Q: How can a nanobody grip a surface where greasy side chains lie among charged ones, covering the first without stranding the second away from water? The target is signal peptidase I from Acidobacteriota.

Target sequence: MEKELPDDDWFEELAYVCGFREIVRVEGDSMLPALKDGDLVLINPDAEPAVGDIVFARHPFKQSVKIIKRIAEILPDDRYILLGDNLDESTDSRSFGAIARKDILGKAEARIKPEKSDEAPSS

Starting nanobody: QVQLVESGGGLVQPGGSLRLSCAASGFTLRDNFASWVRQAPGEGFEWVSSIIDSGRTFDGDSAKGRFTTSRDDAKNTLYLQMSNLQPEDTGVYYCATIKISYNGNSPPSWGQGTQVTVSS

Backbone model:
């Protein structure tokens, strides 16, 4: 069920980038393997988030802390269960519960690796 | 104060070359996602190319094979080397930057633009 962000071919998303929404740097390993520490992520604050999306969000109890997690579930009262893809290295809704829509700051649309991949190109 | 100033535009014949510069002041350009964007008369904006802090570059369809984007960190300046210019490349070329951050909410900065005219 986990959808990977586009990698190395994200320039179609750049058709909307003339006023780039936001560029956020990933810290930590909670989203491995989808996102690595140091990756850049293109955030669309205007997208409506859905189950399976990676989102940039405000921590519900530490308002200065921002997090990047995947929406695992949307509850009937418009709250969101967020989980890291790397469950063993993630502090997420298993400890802080579901979060309100207002704390979802945007949807991740693309990943930008700091270095070109030496592996076969992704499509 | 944050400022981006483009220069190096001008009139050139088809097949010619130009080097555009974008001098940044008031902030460190390398800490930004930096882009060249152009606008032809009567048209919307078109993304040309981008560069990130690591120096990795990304080219739009119009740039591939003809334009090279680079950054000189010592001069805090973004460059666009354009070759084999065609009349379709005519327009105003802007640099635009978004600070790369852990916390988001960094609106873009734009320069005033520099005119490129390709005409025989």

A: It needs to match both shape and polarity. All structures and binding changes here are predicted, not measured. Numbering runs sequentially along each chain, without an antibody scheme. Each mutant is compared with the baseline, the best design so far.

Q: Is the mutant with S54I and F58V in CDR2 and N105K in CDR3 predicted to bind more strongly?

A: Binder Ser54 hydrogen-bonds to the target's Pro114 backbone, Phe58 rests on target Ile112, and the Asn105 backbone bonds to target Glu22. No, it is predicted to bind far more weakly. No reliable pose emerges, but valine may be too short to cover Ile112.

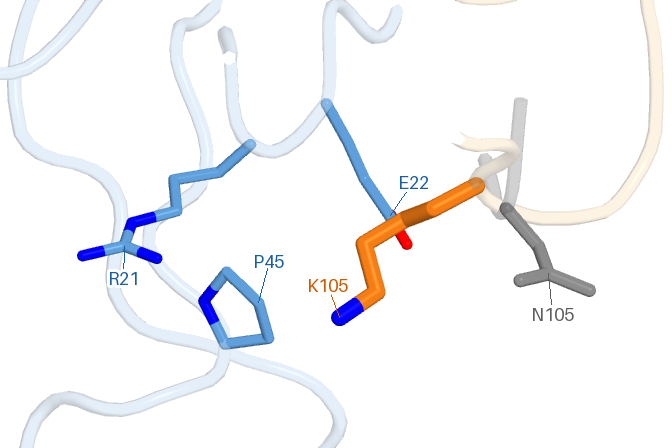
N105K overlaid on the baseline pose near target Arg21 and Glu22, with the old side chain gray, the new one orange and target residues blue. In every panel, a dashed line is a polar contact in that particular model; the text goes by what most predictions agree on, which may be fewer bonds.

Q: Do D53S, R56L and I98G make a better predicted binder than the baseline?

A: Binder Asp53 and Arg56 form salt bridges with target Arg25 and Asp8, while Ile98 touches target Ile23. No, the mutant is predicted to be much poorer. Removing two charge pairs and a hydrophobic contact together probably costs too much.

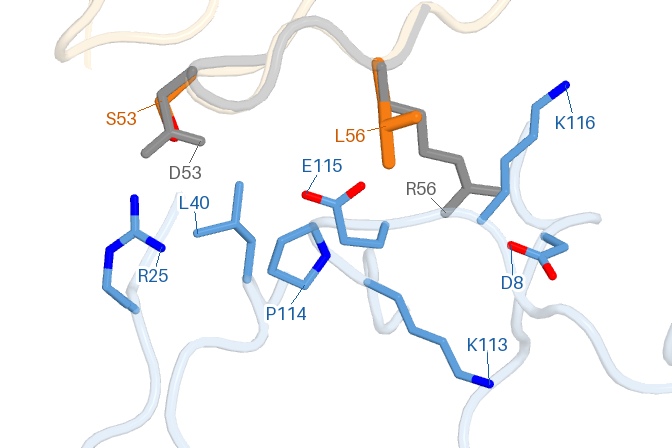
R56L and D53S overlaid on the baseline pose, with target Asp8, Arg25 and Lys113.

Q: Is computed binding lower or higher after D53F, S101F and N103L?

A: Besides Asp53's salt bridge, the binder has backbone bonds from Ser101 to target Ile23 and Arg25, and Asn103 against target Lys66. Predicted binding is much lower. The placement is uncertain, though phenylalanine cannot replace Asp53's charge.

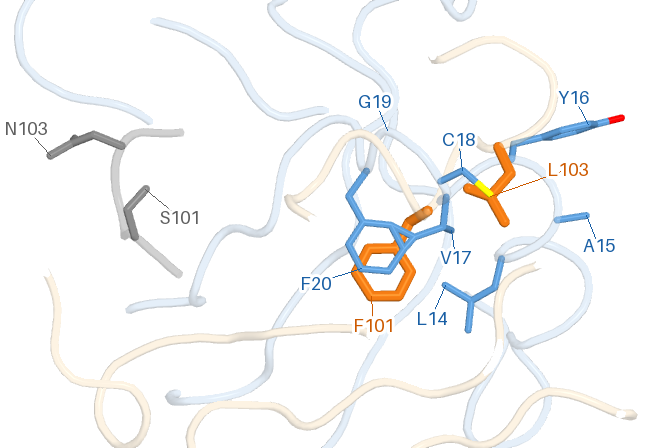
S101F and N103L overlaid on the baseline pose, with target Leu14 through Phe20.

Q: Is the target predicted to be bound less tightly after D53P and S101N?

A: Both original binder residues engage target Arg25. Yes, far less tightly in the prediction. Proline removes the charge and may also distort CDR2.

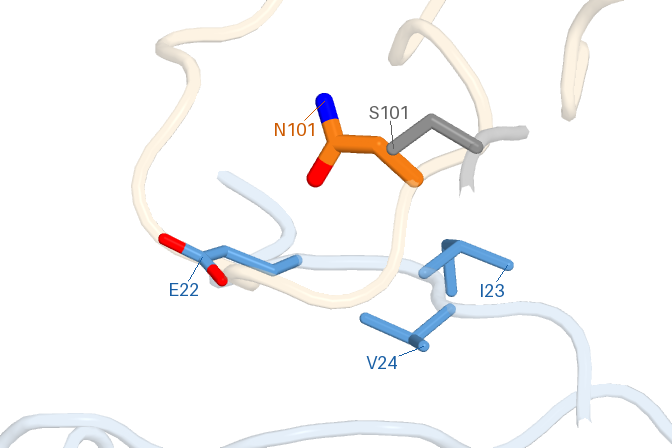
S101N overlaid on the baseline pose beside target Glu22, Ile23 and Val24.

Q: Which word fits the modelled binding of I98L with N103G, stronger or weaker?

A: These CDR3 residues touch target Ile23 and Lys66, respectively. Weaker, by a large predicted margin. No dependable complex results; altered branching and a more flexible backbone might unsettle the loop.

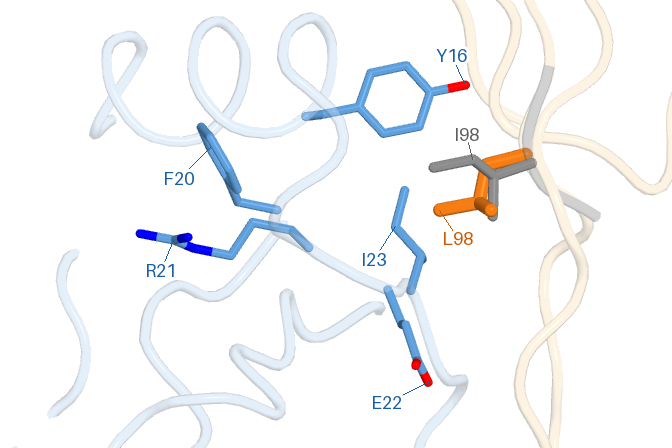
I98L with target Tyr16, Phe20 and Ile23.

Q: With F33L and S101R, is predicted binding tightened or loosened?

A: Phe33 in CDR1 lies against target Trp10, Ile23 and Ile112, and binder Ser101 pairs with a target strand. Greatly loosened, by the look of the prediction. Without a trustworthy pose, the contacts cannot say which mutation is responsible.

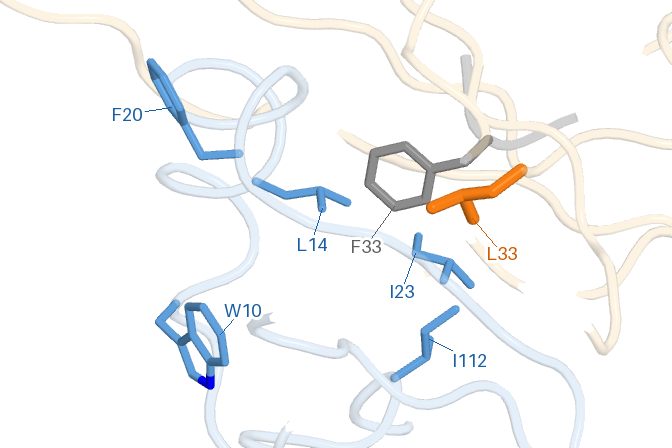
F33L with target Trp10, Ile23 and Ile112.

Q: Is the N32H, Y102Q and P107S mutant predicted to bind more strongly?

A: Tyr102 in CDR3 lies along target Arg25, Val26 and Glu27; binder Asn32 and Pro107 make no lasting contact. Yes, it is predicted to bind far more strongly, and all three mutations enter the baseline.

Gln102 hydrogen-bonds to target Glu27, while His32 and Ser107 still lack steady partners. Binder Phe33 gains contact with target Glu13, and binder Ser35 bonds to Glu13 and meets target Tyr16. Binder Trp47, Arg56 and Ile100 lose target Phe11, Asp8 and Ile23, respectively. Glutamine's amide may suit the acidic Glu27, but the other mutations could contribute by reshaping the loops.

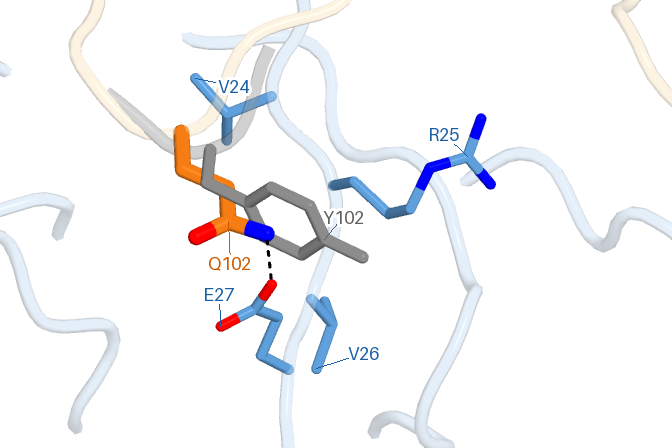
Y102Q with target Arg25, Val26 and Glu27.

Q: Do R56Q, I100L and S106T make a better predicted binder than this new baseline?

A: Binder Arg56 bonds to the target backbone at Lys113 and Glu115, Ile100 sits against target Arg25 and Leu40, and Ser106 grazes target Glu22. No, the mutant is predicted to be much poorer. Perhaps glutamine cannot match arginine's reach.

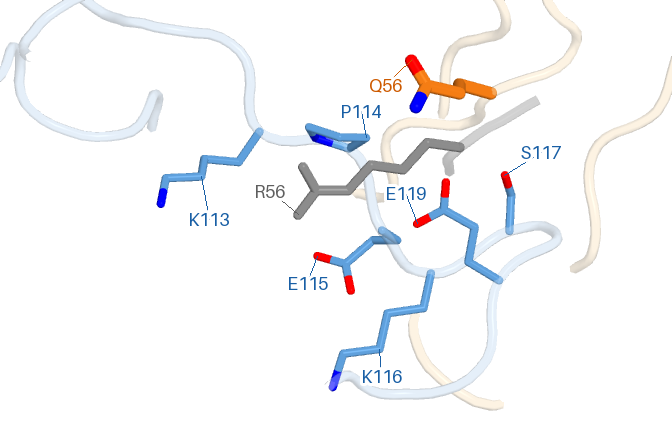
R56Q with target Lys113 through Lys116.

Q: Is predicted binding lower or higher after F33S and G104S?

A: Binder Phe33 now contacts target Glu13, Tyr16, Ile23 and Ile112, while Gly104 skims target Glu22, Val24 and Phe56. Much lower, as computed. Serine probably leaves the hydrophobic patch poorly covered, and CDR3 may need glycine's flexibility.

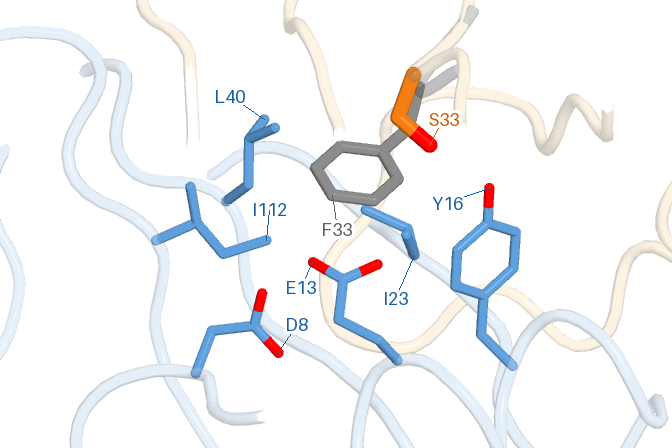
F33S overlaid on the baseline pose, with target Tyr16, Ile23 and Ile112.

Q: Is the target expected to be bound less tightly after I52F and F58V?

A: Both CDR2 residues touch target Ile112, and Ile52 also reaches target Leu40 and Pro114. Yes, far less tightly, the prediction suggests. The pair may crowd one spot while opening a gap at another.

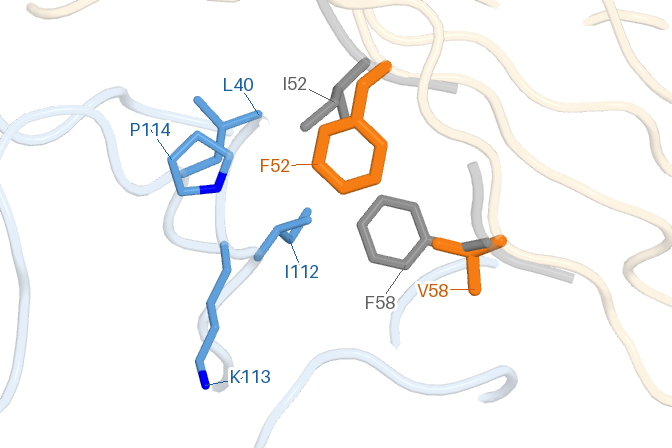
I52F and F58V with target Leu40, Ile112 and Pro114.

Q: Is modelled binding stronger or weaker for I52F, N103F and N105E?

A: Binder Ile52 occupies that same patch, Asn103 brushes target Phe56, Ser64 and Lys66, and the Asn105 backbone bonds to target Glu22. Predicted binding is far weaker. The geometry is unresolved, but Phe52 may be too bulky, and Glu105 could repel Glu22.

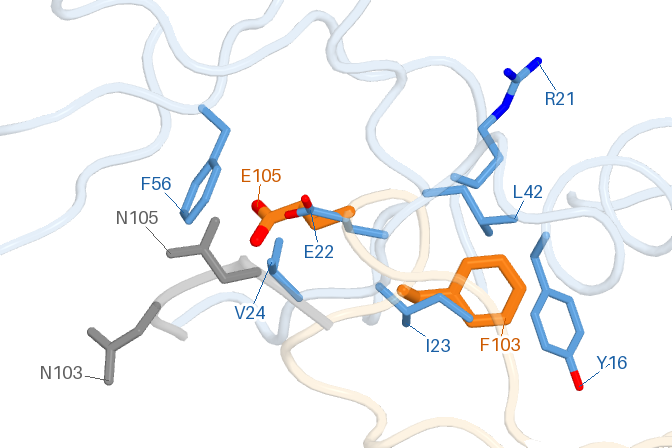
N103F and N105E overlaid on the baseline pose, with target Glu22, Val24 and Phe56.

Q: With G104Q and S106T, is computed binding tightened or loosened?

A: Both CDR3 residues make only glancing contacts, including with target Glu22. Greatly loosened, as modelled. Such light contacts do not explain the loss, so loop shape may matter.

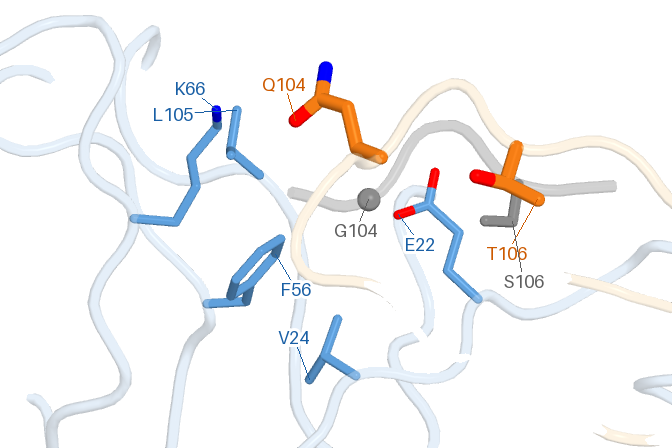
G104Q and S106T with target Glu22, Val24 and Phe56.

Q: Is the S35I, D53W and I100E mutant predicted to bind more strongly?

A: Ser35 in CDR1 hydrogen-bonds to target Glu13 and Tyr16, while binder Asp53 and Ile100 both meet target Arg25. No, it is expected to bind far more weakly. Plausible costs are the lost hydroxyl, the lost salt bridge and a charge beside target Leu40.

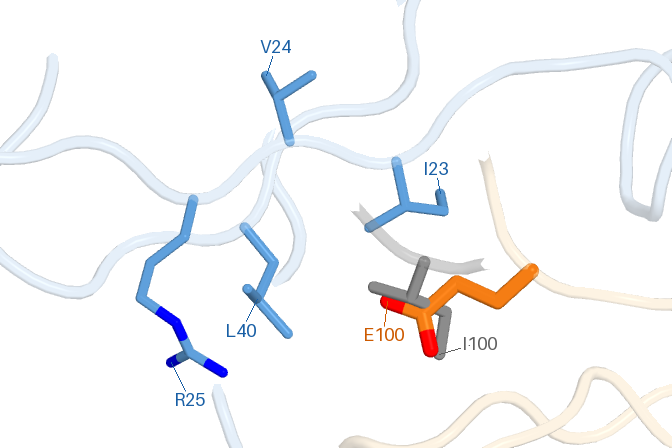
I100E with target Ile23, Arg25 and Leu40.

Q: Does F33L with F58W make a better predicted binder than the baseline?

A: Both binder phenylalanines touch target Ile112, with Phe33 also against target Glu13, Tyr16 and Ile23. Yes, it is predicted to be the better binder, and both mutations join the baseline.

Leu33 keeps those contacts except Glu13. Trp58 still covers Ile112 and adds a hydrogen bond to target Asp8, which phenylalanine's ring cannot donate. Binder Ser35 gains a backbone bond to Tyr16, while binder Trp47 and Arg56 lose bonds to target Glu13 and Glu115, respectively. The indole may explain the gain, though neither mutation is isolated. F33L's earlier poor showing may therefore reflect S101R or the different baseline.

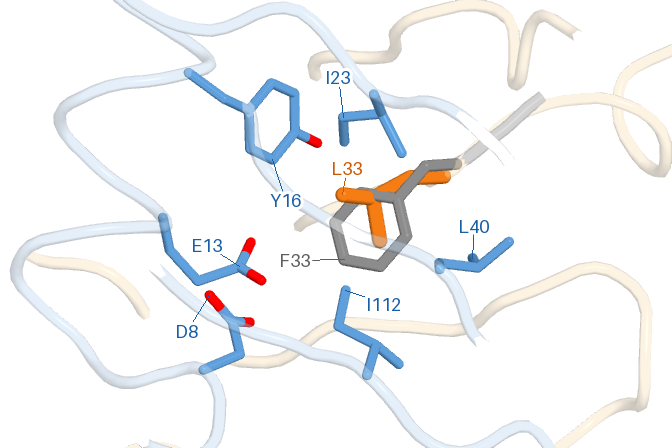
F33L with target Glu13, Tyr16, Ile23 and Ile112.

Q: Is modelled binding lower or higher after I52F, W58F and S101R?

A: Binder Ile52 nestles against target Leu40, Ile112 and Pro114, Trp58 bonds to target Asp8, and Ser101 pairs with the target backbone. Much lower, by prediction. Phenylalanine gives up the indole's hydrogen bond, and the other two mutations recur from earlier poor mutants, so any could contribute.

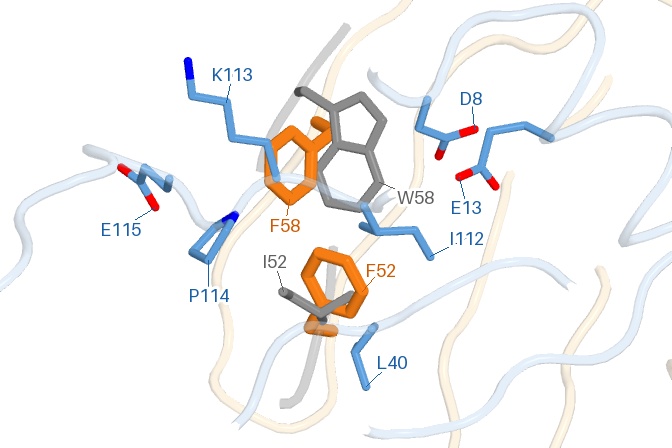
W58F and I52F with target Asp8, Leu40 and Ile112.

Q: Is the target predicted to be bound less tightly after S35R and G104L?

A: Binder Ser35 bonds to Glu13 and Tyr16 on the target helix, and Gly104 lightly meets target Glu22, Val24 and Phe56. Yes, the target is expected to be held far less tightly. No clear pose forms; both positions may lack room for large side chains.

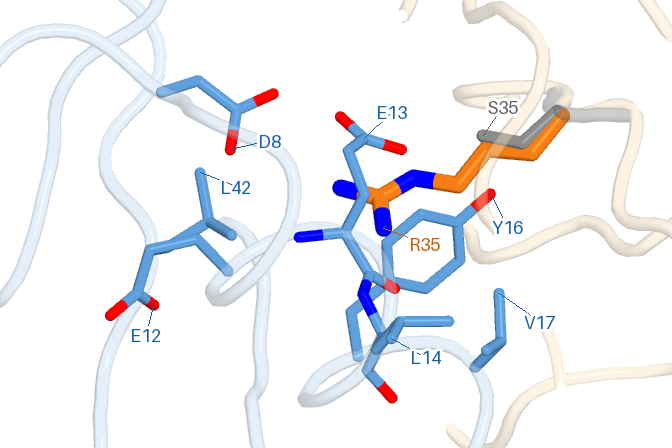
S35R overlaid on the baseline pose, with target Glu13, Tyr16 and Val17.

Q: Which design comes out best overall?

A: The one carrying N32H, F33L, F58W, Y102Q and P107S. It is predicted to bind far better than the start, with a confidently modelled interface.

Final sequence: QVQLVESGGGLVQPGGSLRLSCAASGFTLRDHLASWVRQAPGEGFEWVSSIIDSGRTWDGDSAKGRFTTSRDDAKNTLYLQMSNLQPEDTGVYYCATIKISQNGNSSPSWGQGTQVTVSS

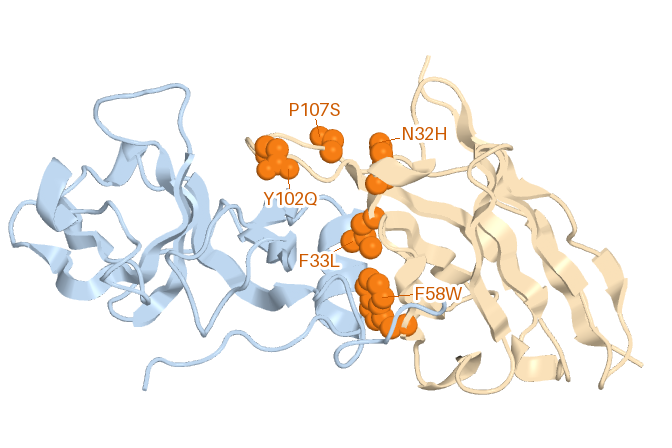
The final complex, with the target pale blue, the binder pale orange and side chains that differ from the start as orange spheres.

Q: What does this target want from a binder?

A: The predictions favor a hydrophobic center, with binder Leu33, Ile52, Trp58, Ile98 and Ile100 covering target Tyr16, Ile23, Leu40 and Ile112. Framework Val37, Trp47 and Trp110 lie against the target helix.

Around that center they favor matched polar groups: an acid at binder position 53 for target Arg25, a small hydroxyl at 35 for target Glu13, an indole at 58 for target Asp8, and glutamine at 102 beside target Glu27. Binder Ser54, Arg56 and Ser101 hold the target's backbone.

They disfavor mutants that remove Asp53's charge, put phenylalanine at 52, or enlarge Ser35, Ser101 or Gly104 in the binder. Because the mutations always come in groups, each single-position preference remains an inference.